The target was the pilus assembly protein HicB from Mycobacteriaceae.

Target sequence: MPADSVLRMAENYTYRVQWSSSLNRYTAHCLEINGLLATAPTAQEALALAEKEVDKYLRENEEVFASEPPKALTEHNFSGRFMVRTSRALHAKLMTEATEQRVSFNQWVVQKLADQKPSLDW

Starting nanobody sequence: DVQLVESGGGLVQPGGSLRLSCAASGFTISDYFMSWFRQAPGKEREFIGAIVGDGGNTYYAVSEKGRFTISRDNSKNTLYLQMNSLRPEDTAVYYCAADKREVIWLNPNGYDYWGQGTLVTVSS

Here is the predicted structure of the unmutated complex.
Amino acid sequence: MPADSVLRMAENYTYRVQWSSSLNRYTAHCLEINGLLATAPTAQEALALAEKEVDKYLRENEEVFASEPPKALTEHNFSGRFMVRTSRALHAKLMTEATEQRVSFNQWVVQKLADQKPSLDW
Amino acid sequence: DVQLVESGGGLVQPGGSLRLSCAASGFTISDYFMSWFRQAPGKEREFIGAIVGDGGNTYYAVSEKGRFTISRDNSKNTLYLQMNSLRPEDTAVYYCAADKREVIWLNPNGYDYWGQGTLVTVSS
């Protein structure tokens, strides 16, 4: 049945659970499915609700997922290659810096990306 | 039948204030998670904030910076959005939305019920 496939996908997703002082409740959200925030008095209940609602969302949008629903983060085969579009000024700055450091442009950009801390706060 | 009807929109000068109302019929608003959204010309519908449960706890989008306040009057079955220090960038159609689940949807696709919207124009 389609429901078994959809339930498997929801159970395989990544969830973040945390306390919200503004809501005075625990919150849970799915990293693969944007746009929902489950809330509950306990972390376990918030997680269970988030999984349930993700499962419902996947089932209700099955036609939209004609090929497949969003893959779990653990299922992606990341190539390590991607395209970045930037200003001409930043491109020139990064190239100049890489030359000064005597490293490849790619190596320099990767070092810059790896040095920044995530700024997300949930 | 379930209906949500927004009102209180209009023309206001920058720095001004406006209070929007969302009158609900066909259900009791304290049983639902209620949210406000807005849609500026050429943009997607954007979450503003929500009010949850009987305790009336609220949750706001980070971008609002405390200028907007959501409240409700259960005796009038009405949701409110108080907007202060309005800027031209706040010009949009403002919508209220409702959902039975204990979930705050930041994505508009998650809500079962919507109002028709009320236009707010912030211009000198």

Nothing here was measured; every structure and outcome was a computed prediction.

## Mutant 1

T58R/R101E was predicted to impair binding relative to the starting nanobody, which remained the parent. The mutations added a positive charge to CDR2 and reversed one in CDR3. Neither nanobody could be placed reliably on the target, so contacts offered no explanation.

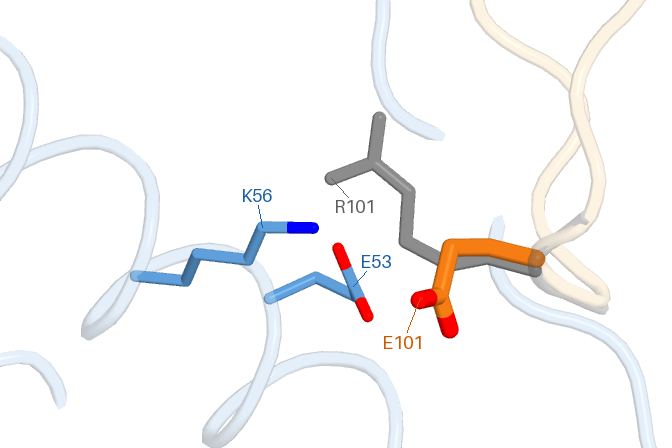
R101E, with the old side chain in gray, the new one in orange, and target Glu53 and Lys56 in blue. These views use one predicted model apiece and draw its polar contacts as dashes; some don't hold up in repeat predictions, and the text doesn't count them.

## Mutant 2

For R101H/V103I, predicted binding was essentially unchanged, and the parent was kept. In CDR3, Ile103 lay against target Leu36, Ala38, Leu49 and Glu53, a largely nonpolar patch suited to an aliphatic side chain. Binder His101 made no lasting contact. The parent's uncertain placement prevented a comparison of contacts.

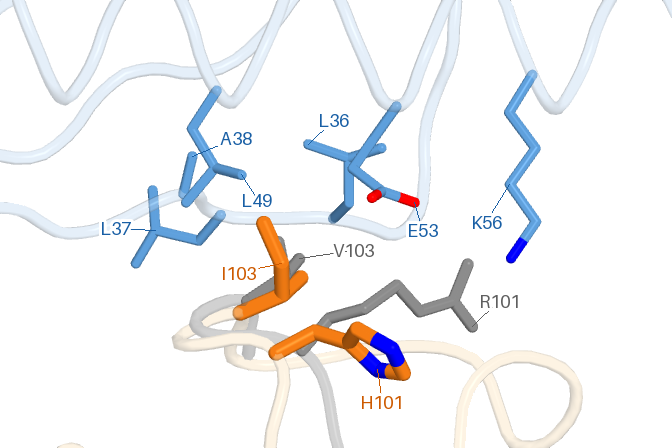
R101H/V103I with target Leu36, Ala38, Leu49 and Glu53.

## Mutant 3

The model suggested that V52K/R101N lowered affinity, and it was dropped. A small hydrophobic CDR2 residue became long and charged, while CDR3 lost an arginine. The binding geometry stayed unresolved, as did the cause.

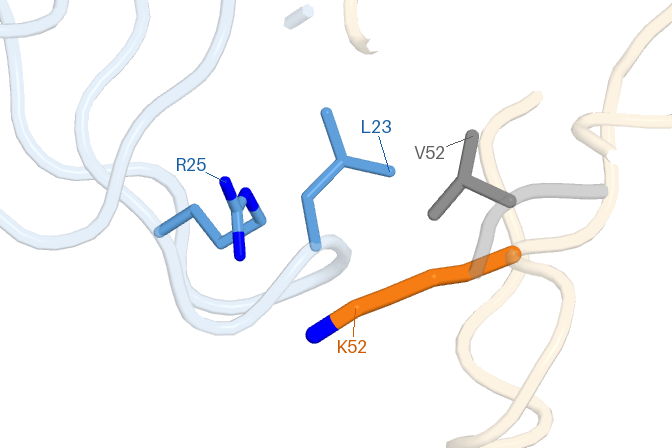
V52K with target Leu23 and Arg25.

## Mutant 4

V103K/I104L was a weaker predicted binder than its parent and was set aside. It put a charge on one hydrophobic CDR3 position and shifted the branching of the next. No dependable structure showed which mattered.

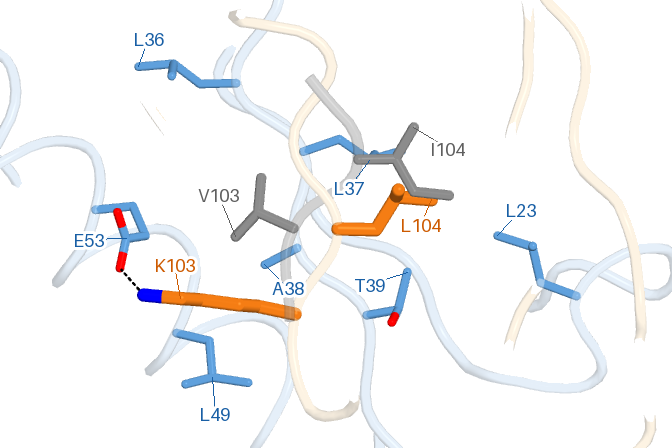
V103K/I104L with target Leu23, Leu36, Leu37 and Leu49.

## Mutant 5

Y59N/N107S was predicted to weaken binding and was not kept. It removed an aromatic ring from CDR2 and shortened a polar side chain in CDR3. The complex was again too uncertain to interpret.

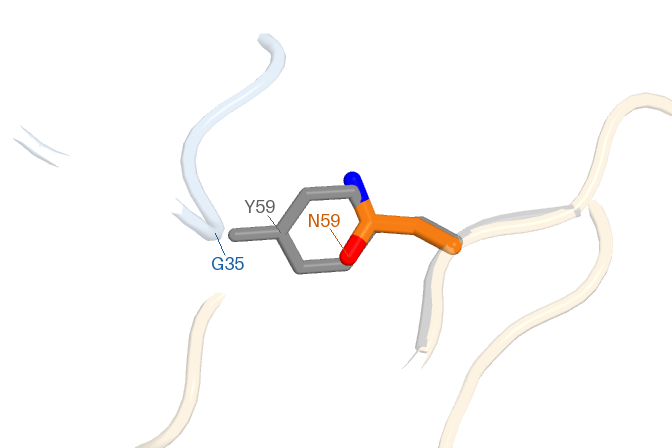
Y59N with target Gly35, the old binder superimposed on the new pose.

## Mutant 6

For N57D/W105R, the computed change in binding was a decrease, so the parent stood. CDR2 gained an acid, and CDR3 traded a broad aromatic ring for a flexible cation. Neither change could be tied to a contact.

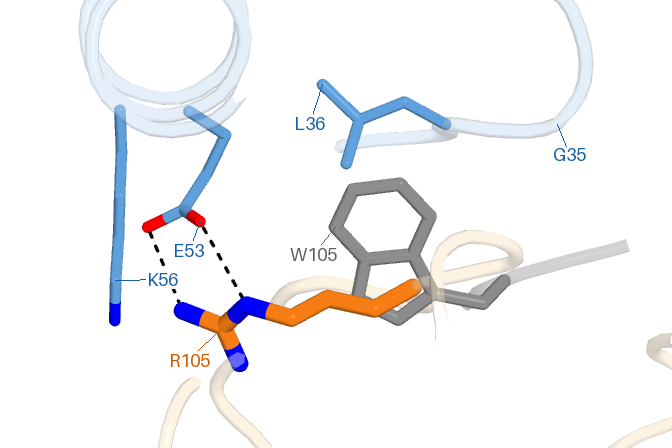
W105R with target Gly35, Leu36, Glu53 and Lys56.

## Mutant 7

The model put the affinity of W105Y/L106K far higher, and it became the parent. CDR3 now had a defined position, with Tyr105 resting on target Leu36 and hydrogen-bonding to target Glu53. Binder Lys106 paired backbones with target Gly35, formed a salt bridge to target Asp121, and lay against target Trp122 while hydrogen-bonding to its backbone. Both new side chains combined nonpolar surface with a polar tip, which may have suited this mixed site, but their contributions were not separated.

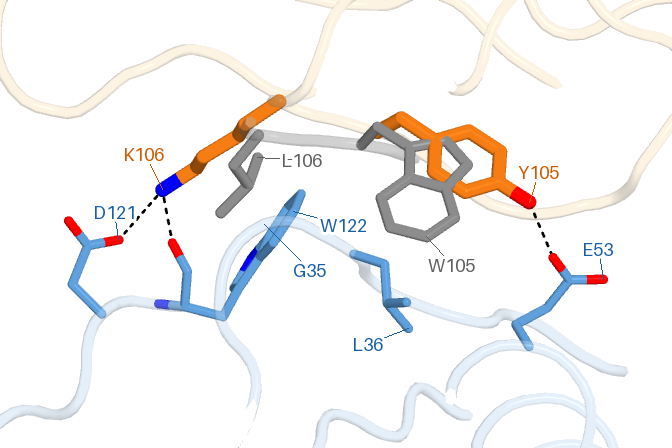
W105Y/L106K with target Gly35, Leu36, Glu53, Asp121 and Trp122.

## Mutant 8

F33L/I104V was a much weaker predicted binder than the new parent and was discarded. Phe33 in CDR1 had leaned on target Thr39. Ile104 in CDR3 had touched target Leu23 and Trp122 and shared a backbone hydrogen bond with target Leu37. With both side chains smaller, the nanobody lost its defined placement, possibly through reduced nonpolar contact.

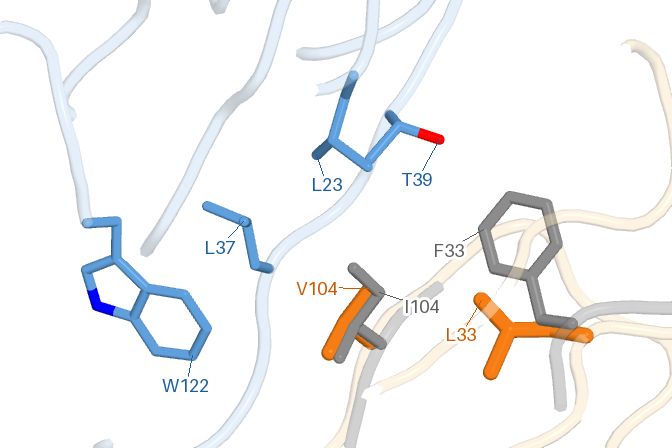
F33L/I104V with target Leu23, Leu37, Thr39 and Trp122.

## Mutant 9

E102D/I104L was predicted to impair binding and was not carried forward. In CDR3, Asp102 retained the glutamate's salt bridge to target Arg25 and its backbone hydrogen bonds to target Thr39. Binder Leu104 kept the isoleucine's contacts and added packing against target Leu37. These contacts did not explain the decline.

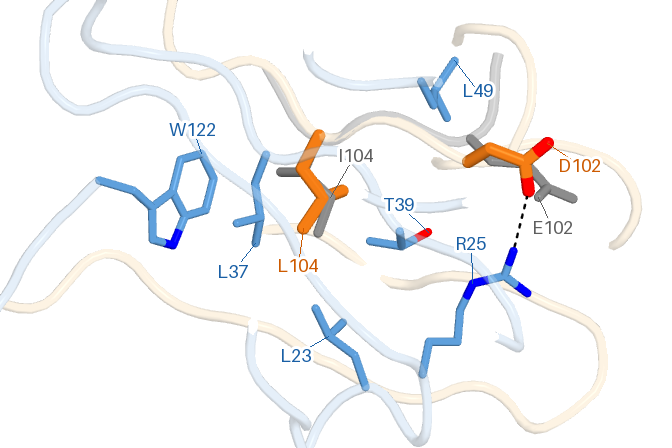
E102D/I104L with target Leu23, Arg25, Leu37 and Thr39.

## Mutant 10

For E102D/K106L, computed binding was about the same, and the parent stayed. This time binder Asp102 lacked the salt bridge to target Arg25. Binder Leu106 held on to target Gly35 but not Asp121 or Trp122. Binder Tyr59 and Ile104 also left target Trp122, while Tyr59 met target Leu37. The backbone pairing survived, suggesting that it mattered more than these salt bridges.

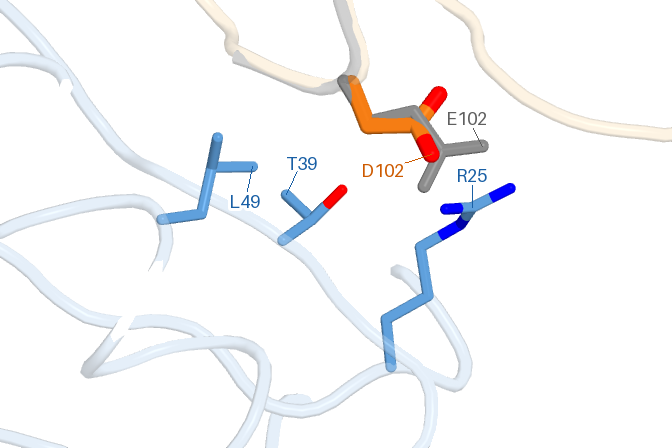
E102D with target Arg25, Thr39 and Leu49.

## Mutant 11

The model suggested that F33L/I104W left affinity far lower, and it was rejected. No reliable complex remained to preserve the contacts of binder Phe33 with target Thr39, or of binder Ile104 with target Leu23, Leu37 and Trp122. Both mutants containing F33L fared badly, casting suspicion on it, although each also replaced binder Ile104.

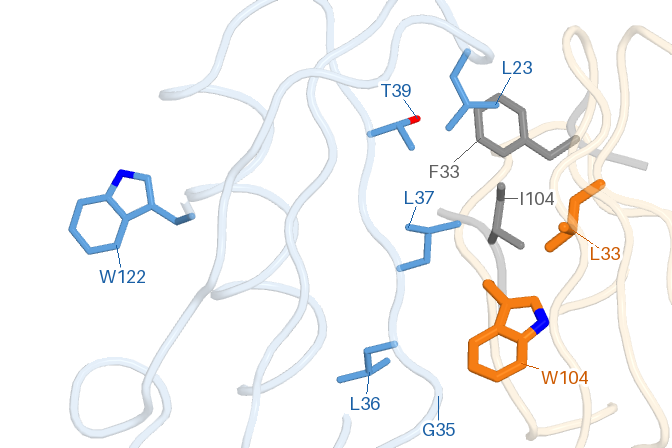
F33L/I104W with target Leu23, Leu37, Thr39 and Trp122.

## Mutant 12

D99N/N109H was a stronger predicted binder than the parent and replaced it. Neither CDR3 position touched the target consistently before or after, so direct contacts did not account for the gain. Removing a negative charge or altering the loop's preferred shape might have helped.

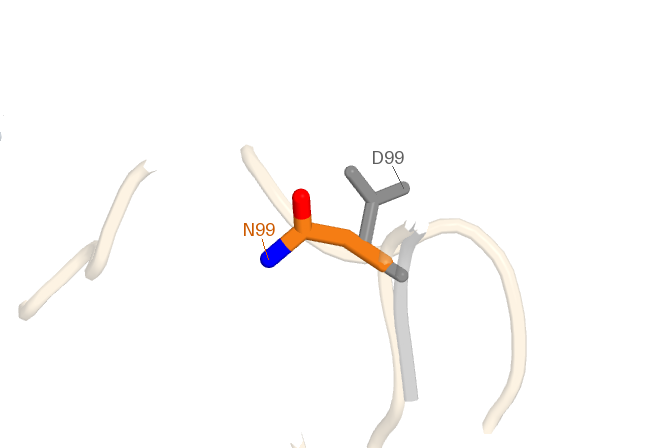
D99N, with no target residue near enough to draw.

## Mutant 13

N57T/K106R was predicted to impair binding severely and was dropped. In CDR2, Thr57 stayed against target Leu23 but lost the asparagine's hydrogen bond to the backbone of target Ser22. Binder Arg106 kept target Gly35 but lost Asp121 and Trp122, despite retaining the charge. New contacts from binder Tyr59 and Ile104 to target Leu37 did not compensate. Since similar losses at position 106 had been tolerated in mutant 10, threonine's branching or arginine's bulk seemed a likelier cause.

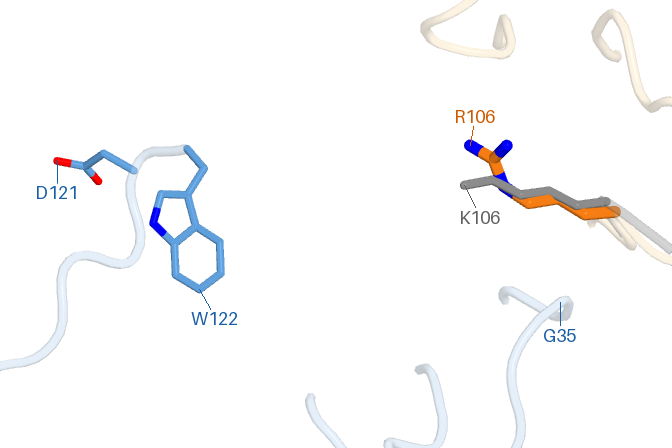
K106R with target Gly35, Asp121 and Trp122.

## Mutant 14

For Y105W/P108G, the computed change in binding was an increase, making it the next parent. The restored binder Trp105 kept the tyrosine's contact with target Leu36 and hydrogen bond to Glu53, and also spread across target Ile33, Gly35, Glu53 and Tyr57. The larger ring plausibly helped by covering more surface while still donating a hydrogen bond. Binder Gly108, like the proline, made no persistent contact, but may have let CDR3 relax. Binder Val52 gained contact with target Leu23 as binder Ile104 lost it, and binder Tyr59 and Ile104 settled against target Leu37.

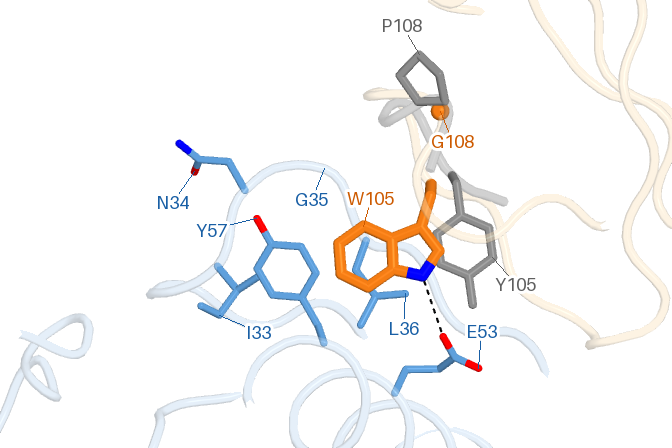
Y105W/P108G with target Ile33, Gly35, Leu36, Glu53 and Tyr57.

## Mutant 15

The model placed the affinity of N57Q/R101W far below the parent's, and it was discarded. Binder Gln57 touched target Ser22 but lost the hydrogen bond there and the contact with target Leu23. Binder Arg101 had formed a salt bridge with target Glu53, despite the like charge of target Lys56 nearby. The tryptophan instead lay against target Leu23 and Arg25, its backbone hydrogen-bonding to target Thr39. Binder Phe33 and Val103 lost target Thr39 and Leu36, respectively, suggesting a wider disturbance.

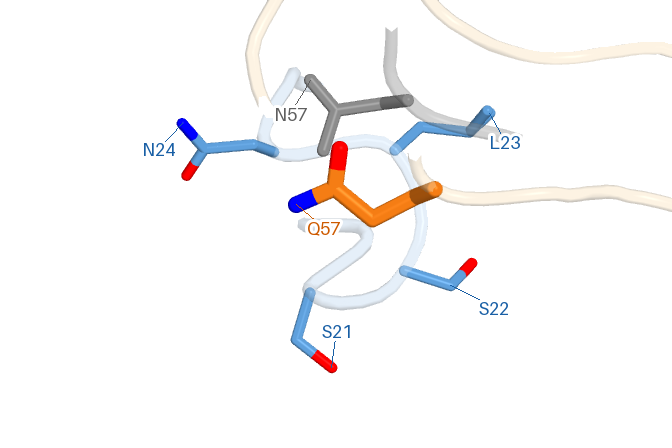
N57Q with target Ser21, Ser22, Leu23 and Asn24.

## Mutant 16

N57Q/V103T was a weaker predicted binder than the parent, which was retained. Binder Gln57 touched target Ser22, Leu23 and Asn24 without the asparagine's hydrogen bond, and binder Val52 left target Leu23. Binder Thr103 kept the valine's contacts but brought a hydroxyl among target Leu36, Ala38 and Leu49. Either the missing bond or a polar group in that greasy patch could have been costly.

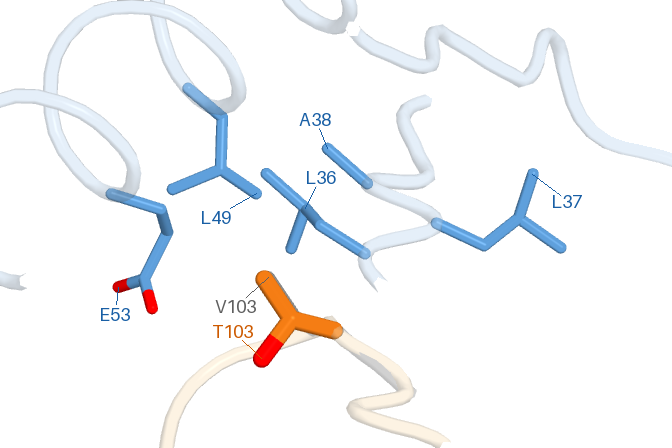
V103T with target Leu36, Ala38, Leu49 and Glu53.

## Mutant 17

N57L/N107L was predicted to make little difference to binding and was not adopted. Binder Leu57 met target Leu23 and Asn24 but could not hydrogen-bond to Ser22. In CDR3, Leu107 rested on target Asn34, which the asparagine had only grazed. Binder Phe33 and Val52 lost target Thr39 and Leu23, respectively, and binder His109 lost a hydrogen bond it had made to target Glu60 in the parent. The new packing may have offset these losses.

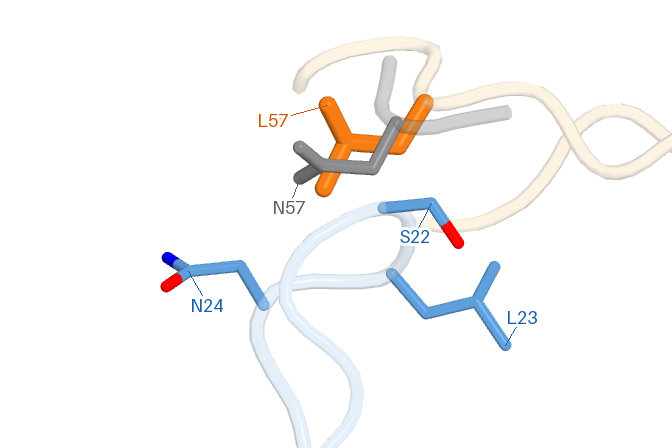
N57L with target Ser22, Leu23 and Asn24.

## Mutant 18

For R101K/W105V, computed binding fell sharply, and the parent was kept. Binder Lys101 preserved the salt bridge to target Glu53, but binder Val105 reached only target Leu36, giving up the tryptophan's broad coverage and hydrogen bond. Binder Phe33, Val103 and His109 also lost target Thr39, Leu36 and Tyr57, respectively. The contacts pointed toward W105V, though it was not tested alone.

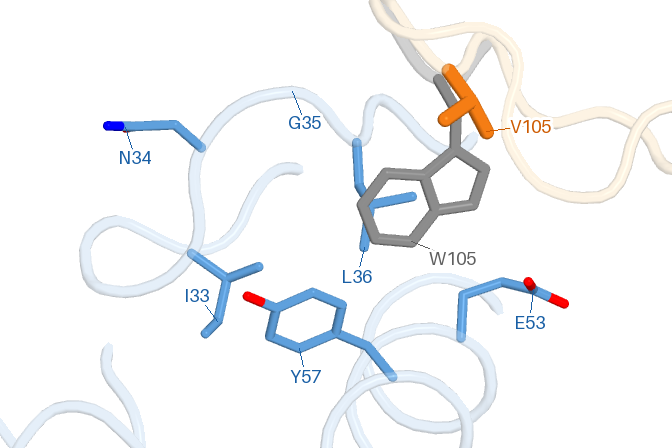
W105V with target Ile33, Gly35, Leu36, Glu53 and Tyr57.

## Final design

Mutant 14 ranked best, with predicted binding far above the start. Its net mutations were D99N/L106K/P108G/N109H.

Final sequence: DVQLVESGGGLVQPGGSLRLSCAASGFTISDYFMSWFRQAPGKEREFIGAIVGDGGNTYYAVSEKGRFTISRDNSKNTLYLQMNSLRPEDTAVYYCAANKREVIWKNGHGYDYWGQGTLVTVSS

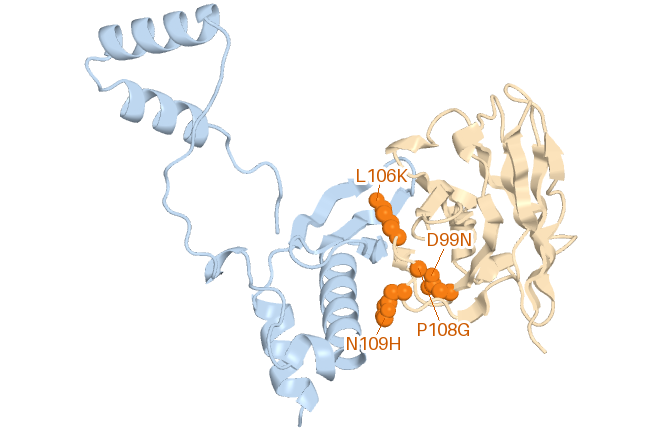
The final complex, with the target in pale blue, the binder in pale orange, and side chains that differ from the start as orange spheres.

The predictions favored a CDR3 whose backbone at positions 102, 104 and 106 paired with target Thr39, Leu37 and Gly35. Along it, the best binder had a cation at 101 for target Glu53, an acid at 102 for target Arg25, branched aliphatic residues at 103 and 104, and an aromatic hydrogen-bond donor at 105. Binder Lys106 ended up contacting only target Gly35, and leucine had been tolerated there. Support came from binder Phe33 on target Thr39, binder Val52, Asn57 and Tyr59 around target Leu23, and binder His109 at target Tyr57 and Glu60.

Because mutations came in pairs, the warnings were tentative. The predictions disfavored binders with leucine at 33, aspartate, threonine or glutamine at 57, tryptophan at 101, a polar residue at 103, a replacement for isoleucine at 104, a nonaromatic residue at 105, or arginine at 106.